# Nanobody variants against a DUF6984 domain

The site considered here, on a DUF6984 domain-containing protein from *Mesorhizobium*, mixes aromatic and aliphatic side chains with acidic ones across its strands and loops. A binder must cover the nonpolar surface without leaving the neighbouring carboxylates stripped of water and short of partners.

Target sequence: MAIVLPLETEVLNELRLELLKFLSDHSGLSVPAAVSFTKMDDGDMGSFEAVAVGHSLTTKARLISDFAYTDVDGMGVLVSAFSDGHVISAVDFWRYDFGPILSFPEAKDLEAR

Starting nanobody: QVQLQESGGGLVQPGGSLRLSCAASGFTLSRTHVSWVRQAPGEGREWVSGISPGSGFTDYADSVKGRFTIARDNVKNTLYLLMDSLKSDDTAVYYCAKFGSRFLVDEGGPPLSWGQGTQVTVSS

This is the structural model for those sequences.
């Protein structure tokens, strides 16, 4: 079961880190030792950037994987990893109806697409 | 300028078929998240089907699985919804909508855009 929102930022960032680790491992990529997360302005669909601490990266990123989970109301959400070739730098969430996500996925909730 | 224009709606008998089109201009469909959403009179909007950028992964609402097919023509920059075995419950205005993040779409325009819709009426 995905974890119901809202959450405190610190807790949400812990979940973002776990998701980043899962996606990175699936793609054979490493996770930087220290990462900061920035929420994207996507209507609360959950998308975020992952930036190594002390860096400001504006590198173009490419889609490398898609995963899906079912939100608590039954709506599908696609979770997509974007990479600069070395690390995952962004994770895109697309809730199919473009509404805000109601829950955040753990690795066990995700199915590869 | 970003534009989405739906067409192909109409009046059809139960069990009939229709093909809806959504002509897109001002952006590349294959680089955005695109969905069909419908709204029946007096009801909220109901998601029908969507297609992901790039790979073209598709998904459907349970109410339409096996009857509807979403397709994307990247040459014509047009999204389709092929509707078979239509029922009275499918009567609605059908909208296409796109959402692009800055990582998927490198084109100007608003991140979320909707068409004006096309009416589908299934009359018993």
């Amino acid at each position: 079961m995905a974890i119901v929102l809202p959450l405190e930022t610190e807790v949400l960032n812990e979940l973002r880190l776990e998701l980043l680790k899962f996606l990175s491992d699936h793609s054979g990529l490493s996770v930087p030792a220290a990462v900061s997360f920035t929420k994207m302005d996507d209507g609360d669909m959950g998308s975020f950037e992952a930036v190594a601490v002390g860096h400001s990266l504006t590198t173009k990123a490419r889609l490398i994987s898609d995963f899906a989970y079912t939100d608590v109301d039954g709506m599908g959400v696609l979770v997509s990893a974007f990479s600069d070739g070395h690390v995952i730098s962004a994770v895109d969430f697309w809730r199919y109806d473009f509404g805000p996500i109601l829950s955040f996925p753990e690795a066990k909730d995700l199915e590869a697409r | 300028q970003v534009q989405l224009q739906e067409s192909g709606g109409g009046l059809v008998q139960p069990g009939g078929s229709l093909r809806l089109s959504c002509a897109a201009s001002g952006f590349t469909l294959s680089r955005t998240h695109v969905s069909w959403v419908r709204q029946a009179p007096g009801e909220g909007r109901e998601w029908v089907s969507g297609i992901s950028p790039g790979s073209g992964f598709t998904d459907y609402a349970d109410s339409v699985k096996g009857r509807f097919t979403i397709a994307r023509d990247n040459v014509k920059n047009t999204l389709y919804l092929l509707m078979d075995s239509l029922k009275s419950d499918d009567t609605a205005v059908y909208y296409c909508a796109k959402f692009g993040s800055r990582f998927l779409v490198d084109e100007g325009g608003p991140p979320l855009s909707w068409g004006q819709g096309t009416q589908v009426t299934v009359s018993s």

All structures and binding effects below come from computation rather than measurement. Numbering is sequential along each chain and follows no antibody scheme. Residues belong to the binder unless marked as the target's. Each trial modifies the incumbent, the best design so far.

## Trial 1: H33->I/F99->Y/L104->F

With these changes, predicted binding comes out far weaker than for the starting design, which remains the incumbent. There, H33 in CDR1 hydrogen-bonds to target D92 and rests on target W94. In CDR3, F99 meets target D42, M45 and F98, and L104 meets target F82. Isoleucine cannot supply the hydrogen bond, but the variant has no reliable pose, and blame cannot be apportioned.

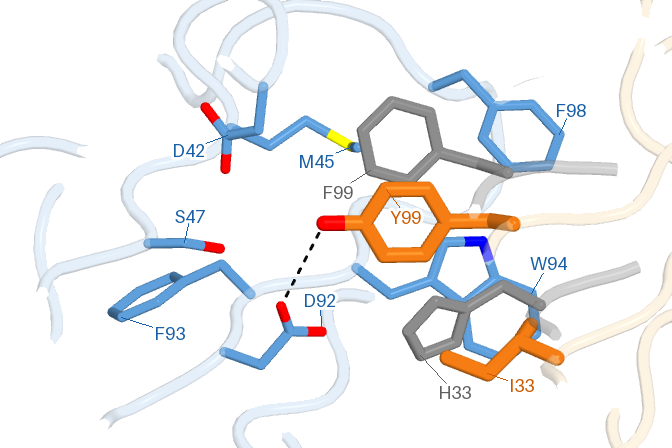
F99->Y and H33->I, with old side chains gray, new ones orange, and target residues including M45, D92, W94 and F98 blue. The close-ups each come from a single predicted structure, whose polar contacts are dashed; the text follows the consensus of the predictions, so the two can differ.

## Trial 2: S35->D/G50->K/F57->T

Edited this way, the binder is expected to bind far less strongly. In the incumbent, S35 bonds to the backbone of target Y96, while in CDR2, G50 grazes target W94 and F57 lies against target L78 and R113. The new contacts are uncertain, but burying two charges beside aromatic rings is plausibly costly.

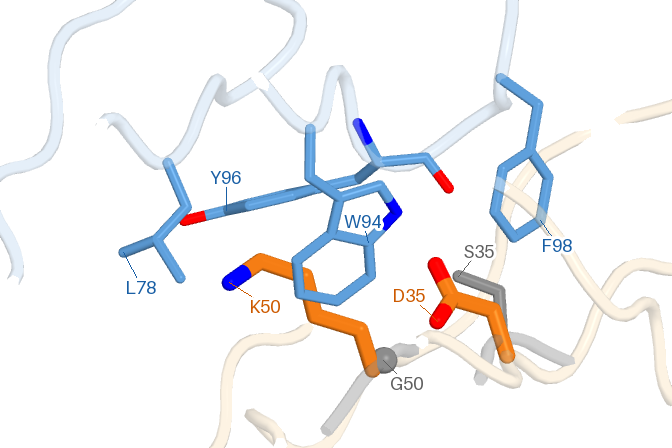
S35->D and G50->K, overlaid on the incumbent's pose, near target W94, Y96 and F98.

## Trial 3: S52->A/S55->K

This CDR2 pair is predicted to be roughly neutral for binding and is not retained. S52 sits against target W94, whereas alanine only brushes target L78 and W94. K55 loses serine's hydrogen bond to target D66 and finds no lasting partner. Neither serine contact therefore seems essential.

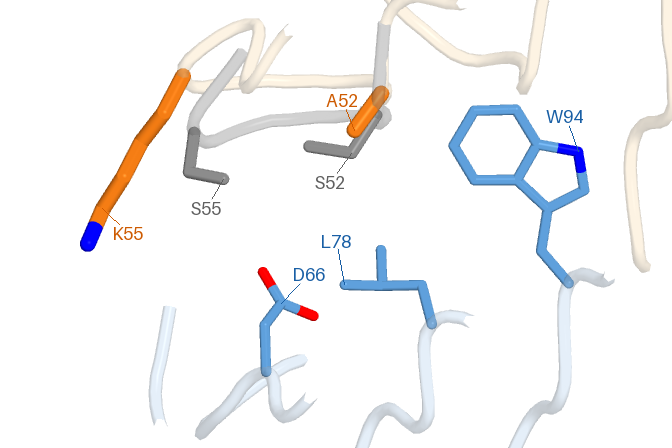
S52->A and S55->K beside target D66, L78 and W94.

## Trial 4: S35->M/F57->R

If the binder undergoes these changes, its complex is predicted to form far less readily. No dependable structure emerges. Methionine may be too long for the space where S35 bonds to target Y96, and arginine would put a positive charge where F57 meets target R113.

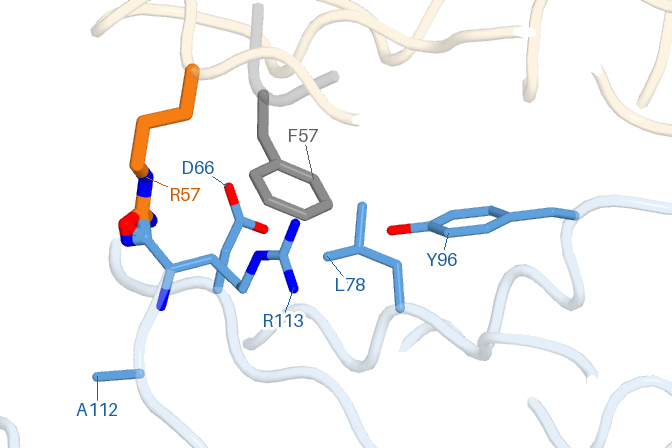
F57->R near target D66, L78, Y96 and R113.

## Trial 5: F57->Y/F103->P

Were the binder to take on this pair, the predicted result would be a large loss of binding. F103 in CDR3 spans target M40, E49, A61, F82 and A90. Proline probably leaves much of that surface uncovered and constrains the loop, although the variant cannot be placed reliably and the hydroxyl added at 57 may contribute.

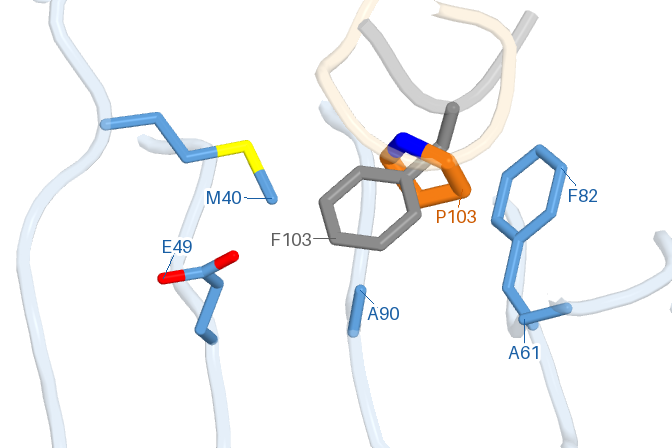
F103->P among target M40, E49, A61, F82 and A90.

## Trial 6: H33->Y/S35->V

With these CDR1 changes, computed binding comes out stronger, and the variant becomes the incumbent. Y33 keeps histidine's hydrogen bond to target D92 and contact with target W94, and also reaches target F98. V35 gives up the backbone bond to target Y96 and nestles against target W94 and F98. Elsewhere, F57 gains contact with target Y96 while A97 draws away from target F98. Fuller coverage of these aromatic rings may explain the gain, which neither change can claim alone.

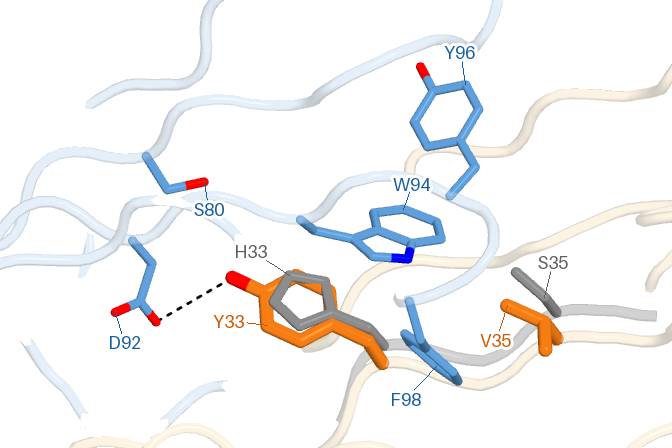
H33->Y and S35->V with target D92, W94, Y96 and F98.

## Trial 7: Y33->I/A97->G/R102->M

So edited, the binder is expected to bind far less strongly. Its placement is unresolved, but isoleucine cannot reproduce the hydrogen bond from Y33 to target D92, nor methionine the salt bridge from R102 to target E49. Both carboxylates may be left unpartnered, while glycine removes a methyl group near target F98.

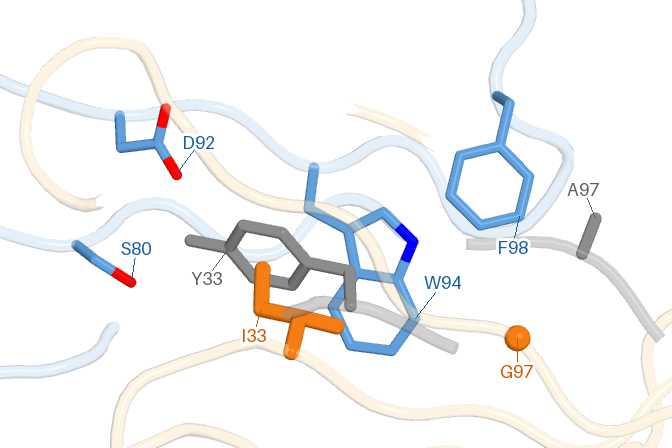
Y33->I and A97->G near target D92, W94 and F98.

## Trial 8: S52->I/A97->M/L112->F

This combination is predicted to be strongly unfavorable for binding. All three side chains grow: S52 against target W94, and A97 and L112 of CDR3 beside target F98. Crowding is a reasonable inference, though no trustworthy pose confirms it.

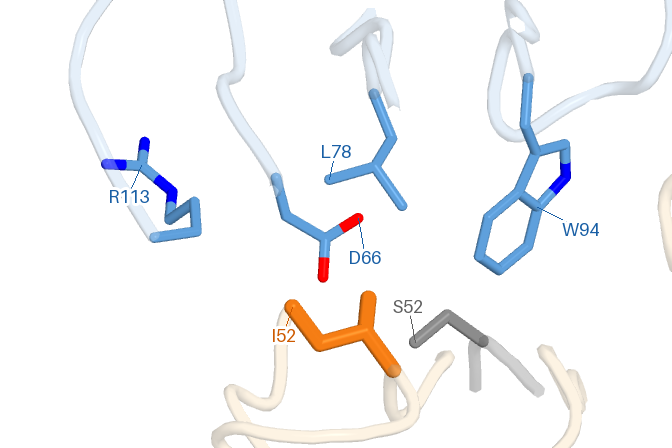
S52->I beside target D66, L78, W94 and R113.

## Trial 9: G50->W/S52->L/F99->Y

After these changes, the complex is expected to form far less readily, and its geometry is uncertain. Two small residues adjoining target W94 become bulky, which again suggests crowding. Tyrosine also adds a hydroxyl that may fit poorly where F99 meets target D42, M45 and F98.

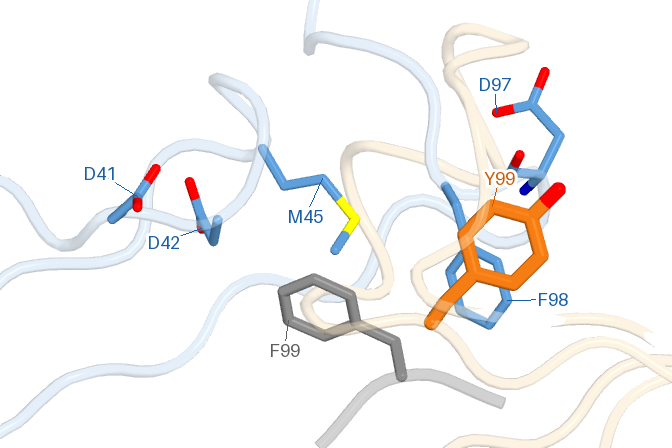
F99->Y, overlaid on the incumbent's pose, near target D42, M45 and F98.

## Trial 10: V35->S/S55->R/F57->I

Were the binder to adopt these changes, the predicted result would be a large improvement in binding, and all three are carried forward. Whereas S55 only skims target D66, R55 forms a salt bridge with it, lies along target L63 and hydrogen-bonds to the backbone of target R113. I57 keeps contact with target L78 and R113 while exchanging target Y96 for target D66. Target R113 also gains a hydrogen bond from the T58 backbone and a salt bridge with D59.

The restored S35 recovers its bond to target Y96, and A97 regains contact with target F98 as Y33 loses it. The polar network around CDR2 probably drives the gain, although no change is tested alone.

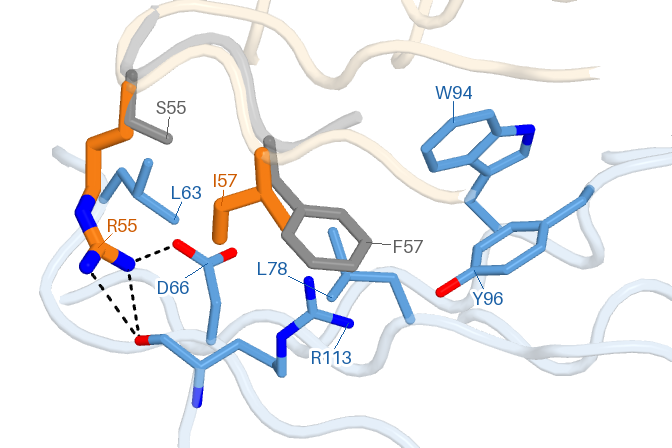
F57->I and S55->R with target L63, D66, L78 and R113.

## Trial 11: Y33->P/R102->L

With this pair, modelled binding comes out far weaker than for the new incumbent. No clear binding mode is found. As in trial 7, nonpolar residues replace the partners of target D92 and E49, and proline may additionally distort CDR1.

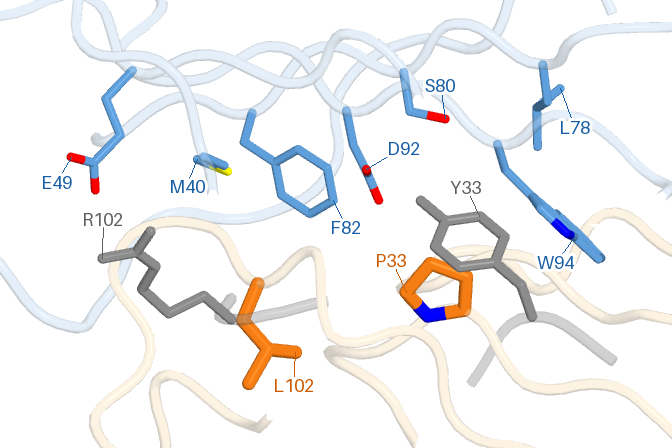
R102->L and Y33->P near target M40, E49, D92 and W94.

## Trial 12: S35->W/D59->L/S101->H

If edited in this way, the binder is predicted to bind far less strongly. In the incumbent, S35 and D59 hydrogen-bond to target Y96, D59 pairs with target R113, and S101 bonds to target D92. The variant's contacts cannot be established, but its larger or less polar side chains probably disrupt these links across all three CDRs.

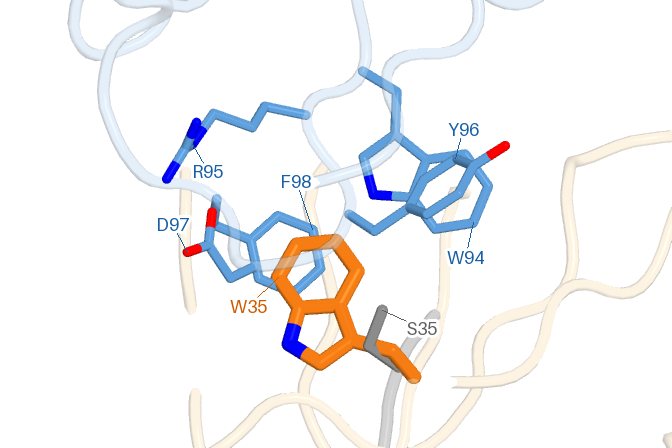
S35->W, overlaid on the incumbent's pose, beside target W94, Y96 and F98.

## Trial 13: L104->F/G108->D/P111->G

This CDR3 set is computed to be favorable for binding and passes into the incumbent. L104 makes only glancing contact with target F82, whereas F104 lies against both target L63 and F82. Y33 and F103 also settle against target D92. Positions 108 and 111 make no persistent contact before or after, so the broader ring is the likeliest cause, although altered loop flexibility may contribute.

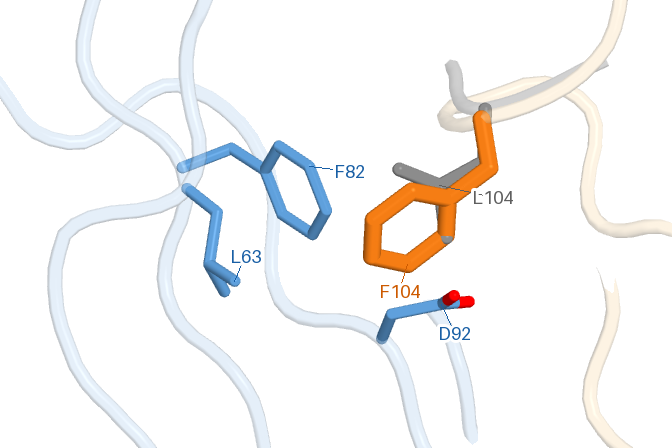
L104->F with target L63, F82 and D92.

## Trial 14: I51->P/S52->R/F103->Y

If the binder undergoes these changes, its complex is expected to form far less readily. Without a credible pose, several explanations remain. Proline may deform CDR2, arginine may crowd target W94, and tyrosine may bury a hydroxyl where F103 meets target M40, F82 and A90.

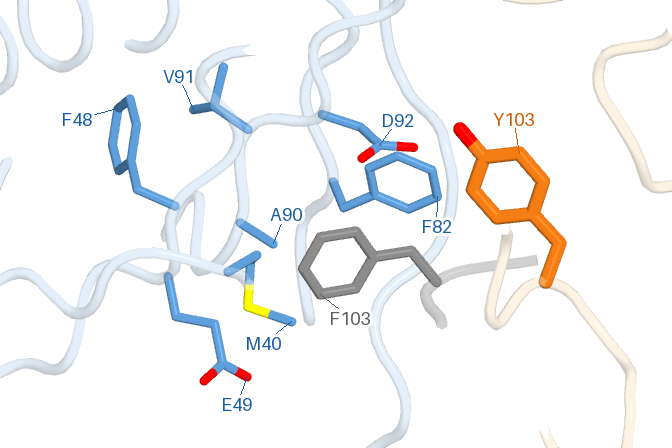
F103->Y, overlaid on the incumbent's pose, among target M40, E49, F82 and A90.

## Trial 15: R55->W/A97->Y

Were the binder to take on this pair, a large loss of binding would be predicted. The bound arrangement is undetermined, but tryptophan cannot keep the salt bridge from R55 to target D66, and tyrosine probably overfills the space where A97 touches target F98.

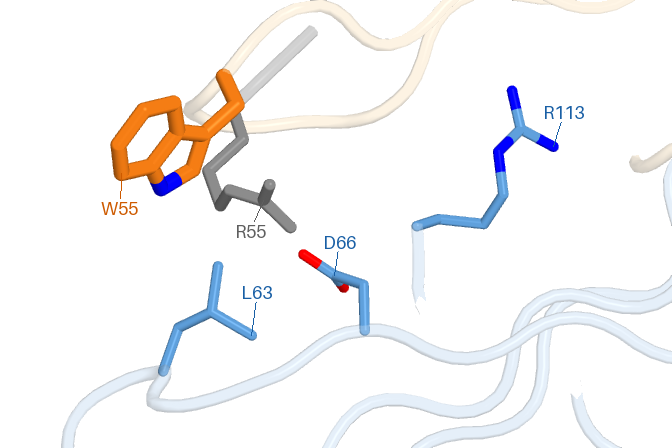
R55->W, overlaid on the incumbent's pose, near target L63, D66 and R113.

## Trial 16: V34->A/F99->V/R102->K

With these changes, predicted binding comes out weaker than for the incumbent. V99 still touches target F98 but no longer reaches target D42 or M45. K102 forms a salt bridge with target E49, whereas the incumbent's R102 leans on target M40, and F103 loses contact with target E49. Position 34 stays marginal to the interface. The lost packing appears to outweigh the added charge pair.

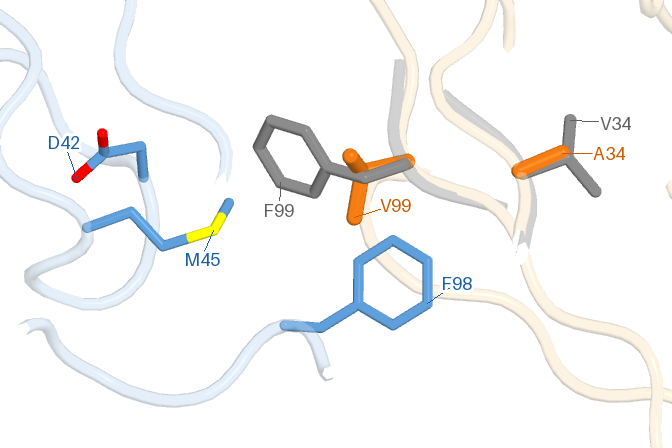
F99->V and V34->A with target D42, M45 and F98.

## Trial 17: Y33->I/T58->K/F103->M

Edited thus, the binder is expected to bind far less strongly. I33 contacts target W94 and F98 but loses the hydrogen bond to target D92. K58 forfeits the backbone bond to target R113, M103 keeps phenylalanine's neighbours except target E49, and A97 slips from target F98. Much of the nonpolar contact survives, which suggests that the lost hydrogen bonds matter.

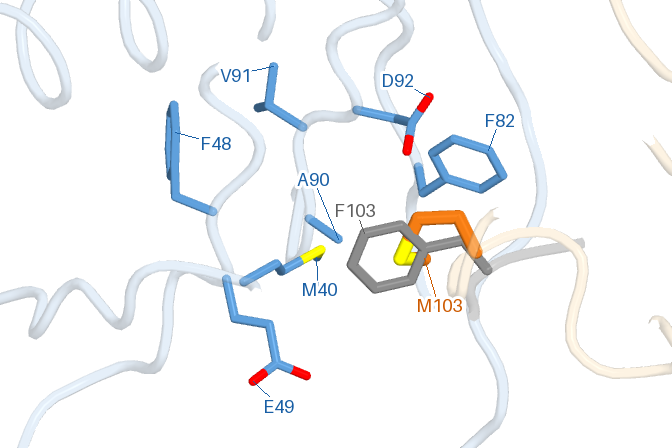
F103->M among target M40, E49, F82, A90 and D92.

## The resulting design

The best design by predicted binding is that of trial 13, which ranks far above the start and has a confidently modelled interface. It carries H33->Y/S55->R/F57->I/L104->F/G108->D/P111->G.

Final sequence: QVQLQESGGGLVQPGGSLRLSCAASGFTLSRTYVSWVRQAPGEGREWVSGISPGRGITDYADSVKGRFTIARDNVKNTLYLLMDSLKSDDTAVYYCAKFGSRFFVDEDGPGLSWGQGTQVTVSS

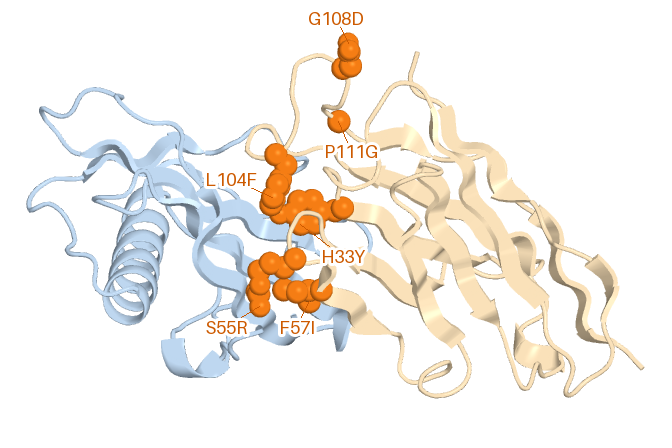
The final complex, with the target pale blue, the binder pale orange and side chains that differ from the start as orange spheres.

## What this target wants

The predictions favor aromatic rings over the nonpolar patches: F99 against target M45 and F98, F103 against target M40, F82 and A90, and F104 against target L63 and F82. Framework W47, never varied, covers target M75 and Y96.

They also favor partners for the polar groups in between. Y33 and S101 serve target D92, S35 serves the backbone of target Y96, and R55, beside I57, pairs with target D66, which lysine fails to do in an earlier background. T58 and D59 engage target R113, and R102 keeps a positive charge near target E49.

Positions 35, 50, 52 and 97 appear best kept small. Bulk at those sites, isoleucine or proline at 33, nonpolar residues at 102, and every tested replacement of F99 or F103, even tyrosine, accompany predicted losses. These changes are best avoided, bearing in mind that each is seen only in combination with others.